Shaping a Minibinder for a Nucleotidyltransferase-like Protein

The target was a nucleotidyltransferase-like protein from Sphingobacteriaceae, or possibly one domain of it. Its site consisted of largely hydrophobic strands, flanked by helices and loops.

Target sequence: MNTLTHLPQKKQEQLAEIVDIICNIADPAMVILFGSHTSDKWVEDEYEERGATYSYISDYDILVVLPEGDREKENEIASKIENKTLKYKNDVSPIVHSFNYVNKGTRNGTVLLS

The 70-residue starting binder: SSFNIHIFYPIGKLANMSPEEQIAGFKNLLRRLEEDLAEEESPAKRAMLRRIIDFIKEQLREVEEYKAAQ

The two are predicted to dock like this:
């Protein structure tokens, strides 16, 4: 398991803030960072092409595992996380899954739309 | 491309679950991640999903070994 001590202190603090936001929204069983920021391969750079300036900034790729949920709850939580993290320069890209996944559409014989 | 995984929240809620419940949960999580991988077209995102899946398989194996040793 890697540590994040290779990241600048401001990024470590930013990730701690993002995790706190996620925990307040989702009350998760696991929060896992993956992708470029777990290594030295993350990028924050600008380049010019055909007279335009472009920025390339790596996302924070995060898996959020709920103790229990269904597709509707997972989608709702992902949307809330995205909305609460819009202030960050790096996009927060949550994948939300559930440890105990419950499909409400088949529970009680009532037709429910998924 | 090579990347690693960092866990911010190890598992207080999982530690209160029995090994049997943890195994079932990890298997369900793997099923959902494999469905994501099957539908993902971006090579970079597919590589990320594969690494996550490998990590969760390792966690599953660890719980299975713990259960077998009891």
């Amino acid at each position: 398991m890697n540590t994040l001590t290779h990241l600048p202190q401001k990024k470590q603090e930013q990730l701690a803030e993002i995790v706190d936001i996620i925990c307040n929204i989702a009350d998760p069983a696991m929060v896992i960072l993956f992708g470029s920021h777990t290594s030295d391969k993350w990028v924050e750079d600008e380049y010019e092409e055909r007279g335009a300036t472009y920025s390339y900034i790596s996302d924070y790729d995060i898996l959020v595992v709920l103790p229990e949920g269904d597709r509707e709850k997972e989608n709702e939580i992902a949307s809330k996380i995205e909305n609460k993290t819009l202030k960050y320069k790096n996009d927060v890209s949550p994948i939300v899954h559930s440890f105990n996944y419950v499909n409400k559409g088949t529970r009680n014989g009532t037709v429910l739309l998924s | 491309s090579s990347f690693n995984i960092h866990i911010f929240y190890p598992i207080g809620k999982l530690a209160n679950m029995s090994p049997e419940e943890q195994i079932a949960g990890f298997k369900n999580l793997l099923r959902r991640l494999e469905e994501d991988l099957a539908e993902e077209e971006s090579p970079a995102k597919r590589a990320m999903l594969r690494r996550i899946i490998d990590f969760i398989k390792e966690q599953l194996r660890e719980v299975e070994e713990y259960k077998a040793a009891q």

Nothing was measured: all structures were modelled, and each effect on binding was a computed judgment of the modelled interface. Every change was to a binder residue, and each design was built from, and compared with, the best design so far.

The first design carried F8→I/L14→I. The binder's strand residue F8 lay against target L4, L15, V19, V31 and L33, and its loop residue L14 against A29, M30 and F99. The pair was predicted to be harmless but no help, and was set aside. I14 kept the same partners, while the smaller I8 held only V19 and V31. Its backbone hydrogen bonding to V31 survived, which perhaps cushioned the loss.

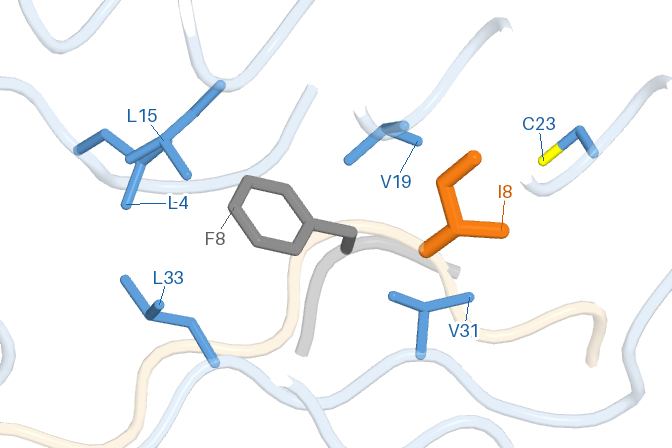
F8→I with target L4, L15, V19, C23, V31 and L33, with the old side chain gray, the new one orange and target residues blue. Here and below, any dashes link polar atoms that lie close in one sampled model; a bond that most other predictions lack is treated as absent in the text.

Next came G12→T, at a strand position with no lasting target contact. It ranked about level and was not kept. Threonine suits strands, but it found no partner either.

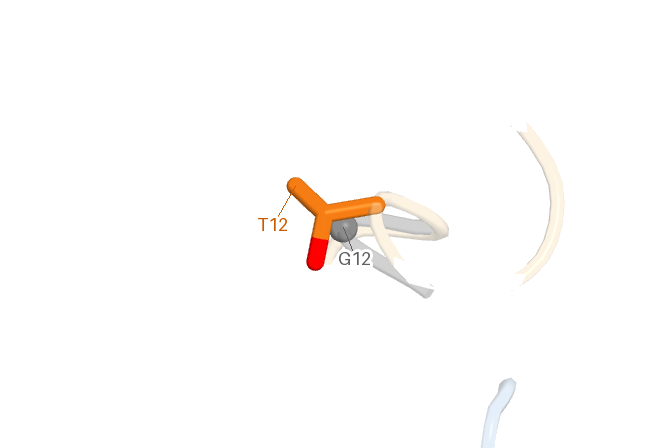
G12→T, with no target residue near enough to draw.

E21→G removed a side chain in the first helix that only brushed target F99. Predicted binding was essentially unchanged, so E21 stayed. Glycine brushed F99 too, suggesting that the glutamate offered the interface little.

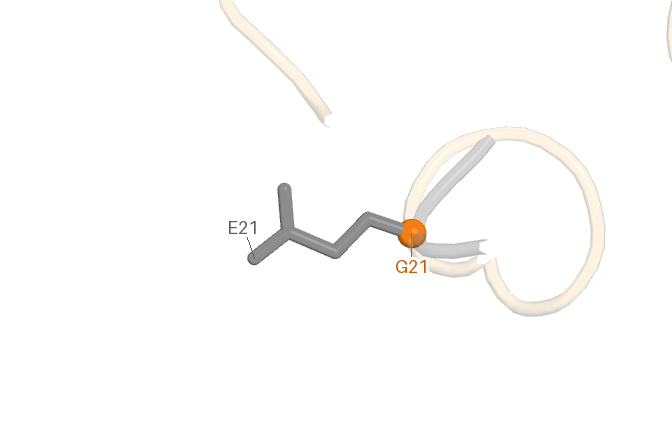
E21→G, with no target residue in drawing range.

In I11→Y/L14→I, the old I11 grazed target A29 and M30, while L14 rested on both and on F99. This design was expected to be a stronger binder and became the best design so far. Y11 had no steady partner and I14 kept leucine's, so the contacts did not explain the gain.

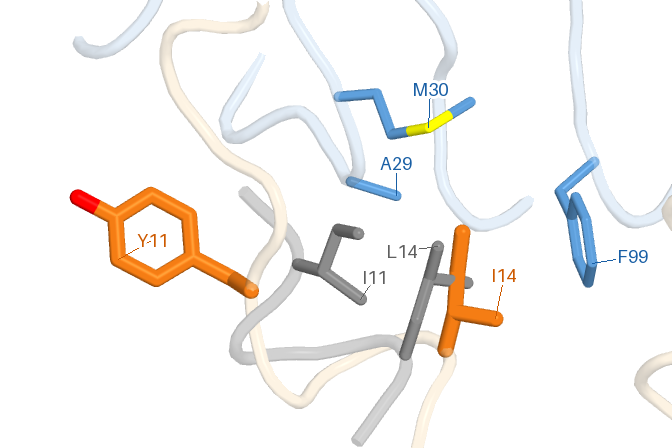
I11→Y and L14→I with target A29, M30 and F99.

L29→M/L33→I altered the first helix, where L29 touched target V65 and H97, and L33 touched H97. The result ranked lower and was dropped. M29 traded H97 for F99, I33 stayed on H97, and the binder shifted. Flexible methionine or beta-branched isoleucine may have fitted this surface less well than leucine.

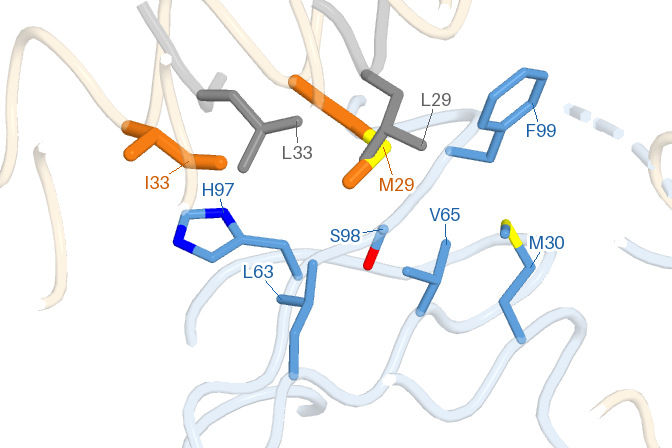
L29→M and L33→I with target M30, L63, V65, H97, S98 and F99.

K13→N/M17→F followed. Binder K13 formed a salt bridge and a hydrogen bond with target D27 and leaned on A29, while M17 touched F99. The design was predicted to bind more weakly. F17 added target P67, but the short, neutral N13 merely grazed A29. Losing the charge pair was a plausible cause, though it was not tested alone.

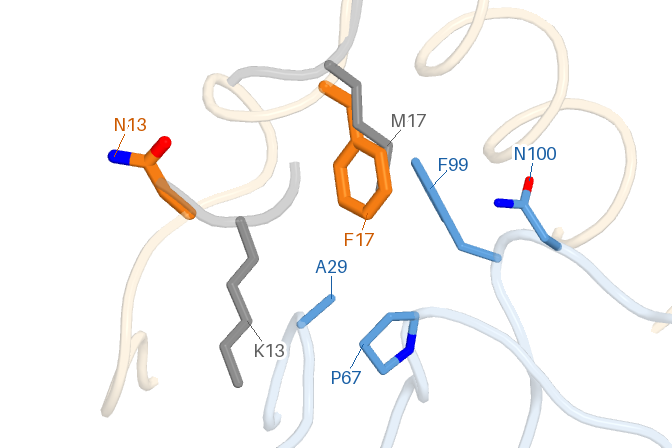
K13→N and M17→F with target A29, P67, F99 and N100, the old binder overlaid on the new pose.

Then came N4→T/H6→D/Y11→K/G25→L. Binder N4 had a backbone hydrogen bond to target T38, and binder H6 touched T3 and L4 and paired with the L33 backbone. Y11 had no steady partner, and G25 skimmed F99. The combination was computed to be strongly unfavorable. The binder could not be placed reliably, leaving no contacts to interpret.

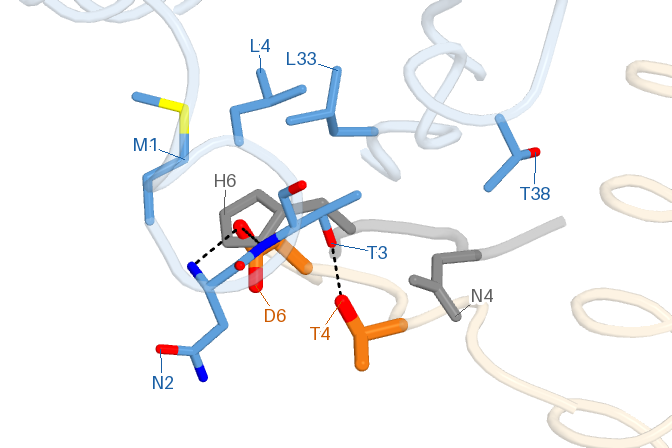
N4→T and H6→D with target M1, N2, T3, L4, L33 and T38.

E21→K/F26→A changed a glutamate at the fringe of target F99 and a phenylalanine resting against it. A weaker binder was expected. K21 remained marginal, and A26 still reached F99. Since position 21 had tolerated glycine, the missing aromatic bulk was the likelier cause, though the reversed charge could have contributed.

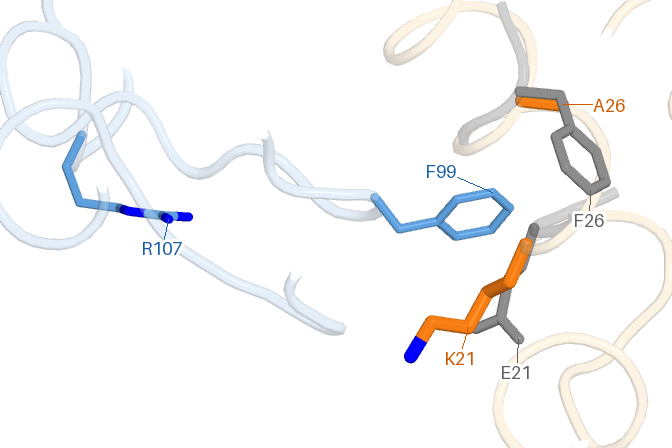
E21→K and F26→A with target F99 and R107.

G25→S added a small side chain where the first helix skimmed target F99. It was predicted to be very harmful. S25 now pressed on F99, and binder M17 lost its contact there. The helix apparently needed to approach so closely that even serine crowded it, which would also fit the earlier design containing L25.

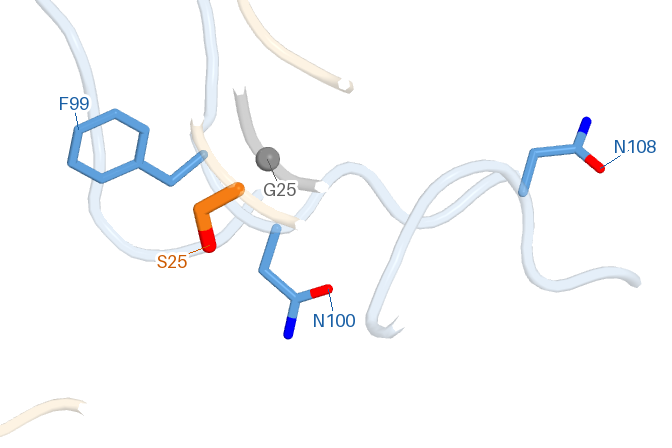
G25→S with target F99, N100 and N108.

H6→W/N28→Y introduced aromatic bulk. Binder H6 lay by target T3, L4 and L33, and N28 hydrogen-bonded to the backbone of S98 and F99. The computed effect was neutral, and neither change was kept. W6 retained its backbone pairing and spread onto the target's H6 and T38, while Y28 exchanged its hydrogen bonds for contact with Y101 and V111. Gains and losses may have cancelled.

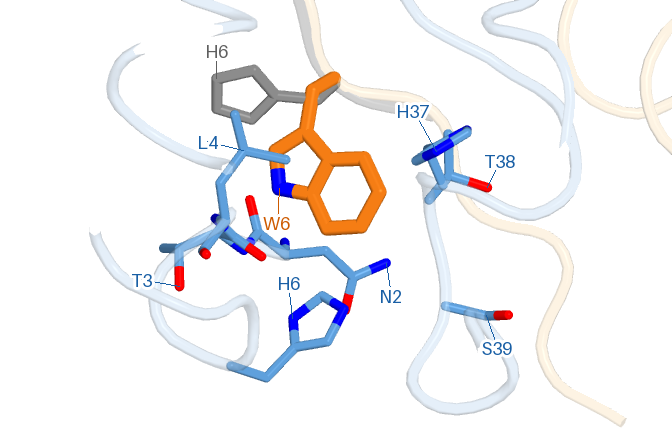
H6→W with target N2, T3, L4, H6, H37, T38 and S39.

L33→F enlarged a binder leucine that sat against target H97. It ranked lower. The ring reached target L63 as well, but binder M48 lost G35. Extra bulk may have disturbed how the helices sat, so more contact need not have meant a better fit.

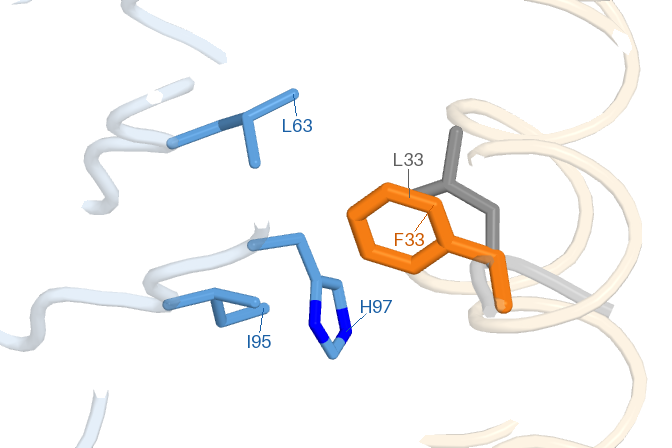
L33→F with target L63, I95 and H97.

In N28→D/L49→Y, N28 had been bonded to the backbone of target S98 and F99, and L49, in the second helix, just reached I95. Weaker binding was predicted. Y49 settled against I95, while D28 lost its hydrogen bonds and touched N100. Aspartate cannot donate to backbone carbonyls as asparagine can, a possible cost, although the tyrosine could also have been responsible.

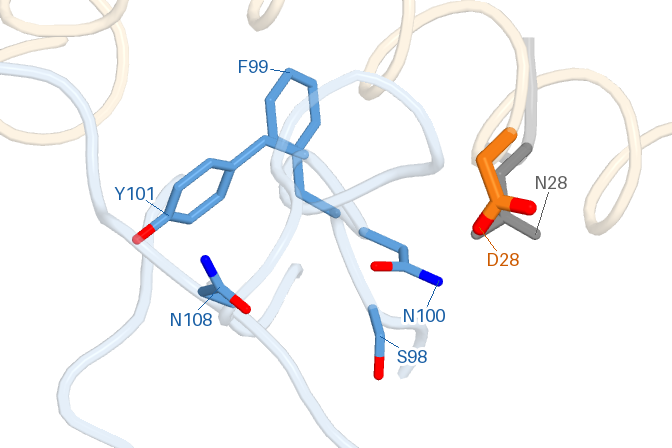
N28→D with target S98, F99, N100, Y101 and N108.

I52→L reshaped a second-helix side chain that lay on target F34. This was predicted to be helpful and was carried forward with Y11 and I14. L52 kept F34 and added L63. Branching farther from the backbone probably let leucine fill this hydrophobic patch better, and it also suits a helix.

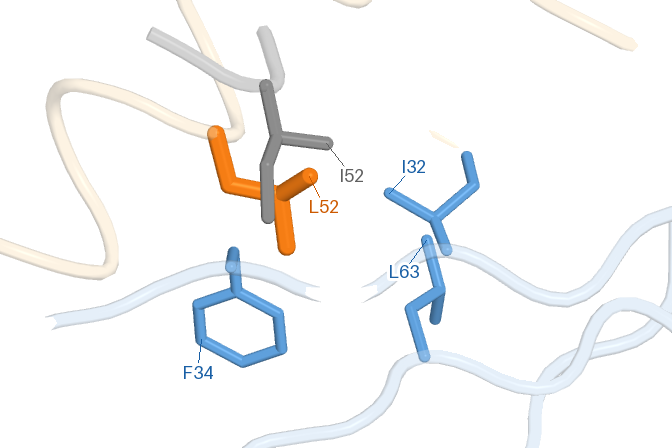
I52→L with target I32, F34 and L63.

F8→Y/L52→D made two positions more polar. Binder F8 sat among target L4, V19, V31 and L33, and L52 against F34 and L63. The design was expected to be a much weaker binder. The pose moved, with Y8 leaving L4 and L33 for C23 and P28, and D52 abandoning its patch for I95 and a hydrogen bond to H97. Burying either a hydroxyl or a charge in these greasy sites was probably costly.

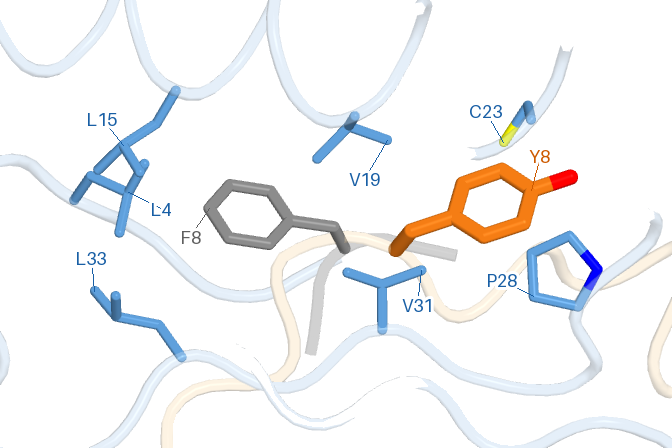
F8→Y with target L4, L15, V19, C23, P28, V31 and L33.

F8→Y/Y9→V/G25→Y/L52→V touched the same two sites, along with binder Y9, which covered target C23 and P28 through V31, and G25 beside F99. It ranked far lower, and no trustworthy pose emerged. Given the serine result, tyrosine at 25 was a natural suspect, but no change could be singled out.

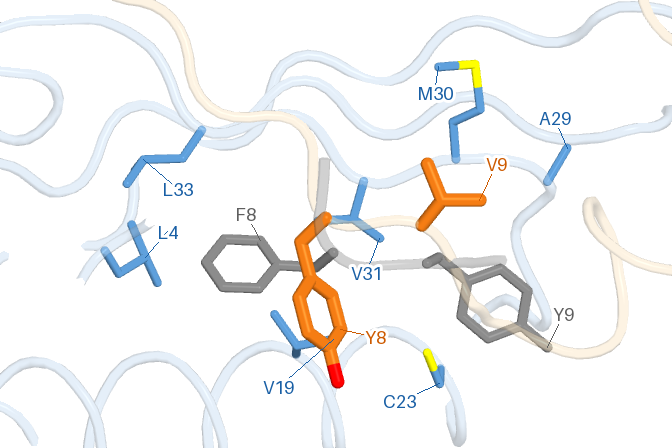
F8→Y and Y9→V with target L4, V19, C23, A29, M30, V31 and L33.

F8→I/Y9→P/P10→L/G12→T rewrote the binder's strand. F8 filled the pocket around target V19 and paired with the V31 backbone, Y9 covered C23 and its neighbors, P10 grazed A29, and G12 had no steady partner. The design was predicted to bind more tightly and became the best design so far.

The strand had slid by two residues. L10 took over the pocket and the V31 pairing, while I8 paired with target L33 and touched L4 and T38. Y11 now lay on C23, P28 and V31, with P9 and T12 making only glancing contact. Moving the proline, which has no backbone NH to donate, may have favored this register, but the gain belonged to the changes as a set.

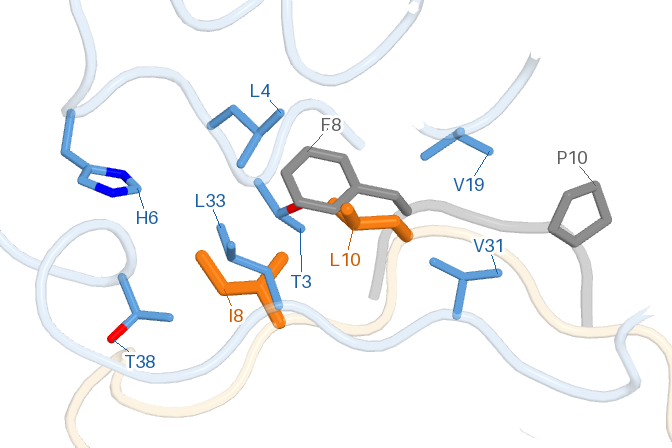
F8→I and P10→L with target T3, L4, H6, V19, V31, L33 and T38, the old binder overlaid on the new pose.

H6→G/N16→D changed two binder loop residues. H6 now had only a backbone hydrogen bond to target T38, and N16 had no regular partner. The pair ranked about the same and was not adopted. G6 kept that bond and D16 stayed free, suggesting that neither side chain mattered much in this pose.

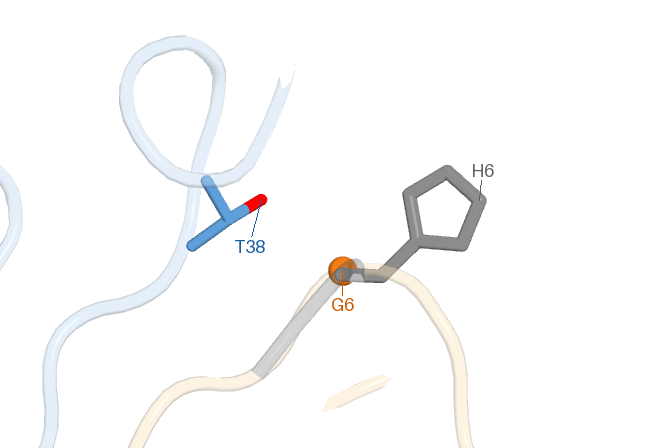
H6→G with target T38.

N16→D was also tried alone, again replacing a residue without steady target contact. It was predicted to be harmless, with no gain, and was left out. D16 likewise found no partner, so its charge probably went unnoticed by the target.

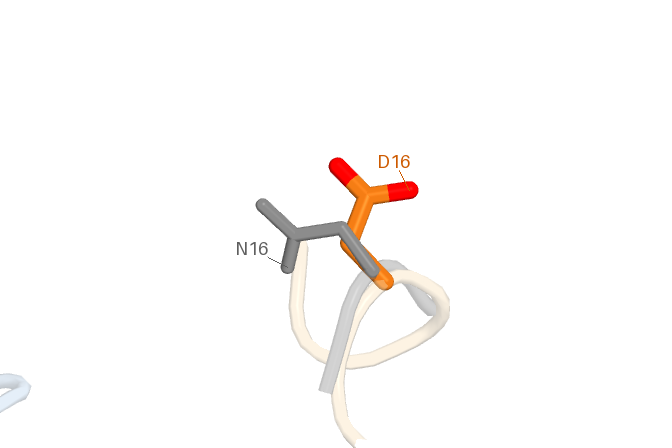
N16→D, with no target residue close enough to show.

The overall best was therefore the design with the shifted strand, carrying F8→I/Y9→P/P10→L/I11→Y/G12→T/L14→I/I52→L. It ranked far higher than the start, and its interface was predicted with confidence.

Final sequence: SSFNIHIIPLYTKIANMSPEEQIAGFKNLLRRLEEDLAEEESPAKRAMLRRLIDFIKEQLREVEEYKAAQ

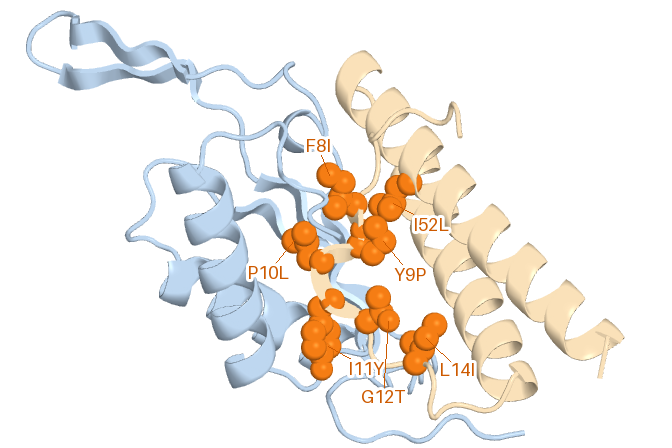
The final complex, with the target pale blue, the binder pale orange and side chains that differ from the start as orange spheres.

The predictions favored a binder strand paired with the backbone of target V31 and L33, with hydrophobic I8 and L10 facing the L4, V19 and L33 surface and aromatic Y11 over C23 and P28. Around target F99, the favored design kept I14, M17 and a bulky F26, with glycine at 25 leaving room. Leucines at binder positions 29, 33 and 52, together with M48, covered target F34, L63, V65 and H97. Polar contacts edged this core: binder K13 to target D27, N28 to the S98 and F99 backbone, R32 to E74 and D36 to H97, although none was tested in isolation.

The predictions argued most clearly against a side chain at binder position 25, and also against phenylalanine at 33. Less certainly, because the changes came together, they discouraged polar groups in the hydrophobic sites, shrinking F26 and giving up the charge of K13.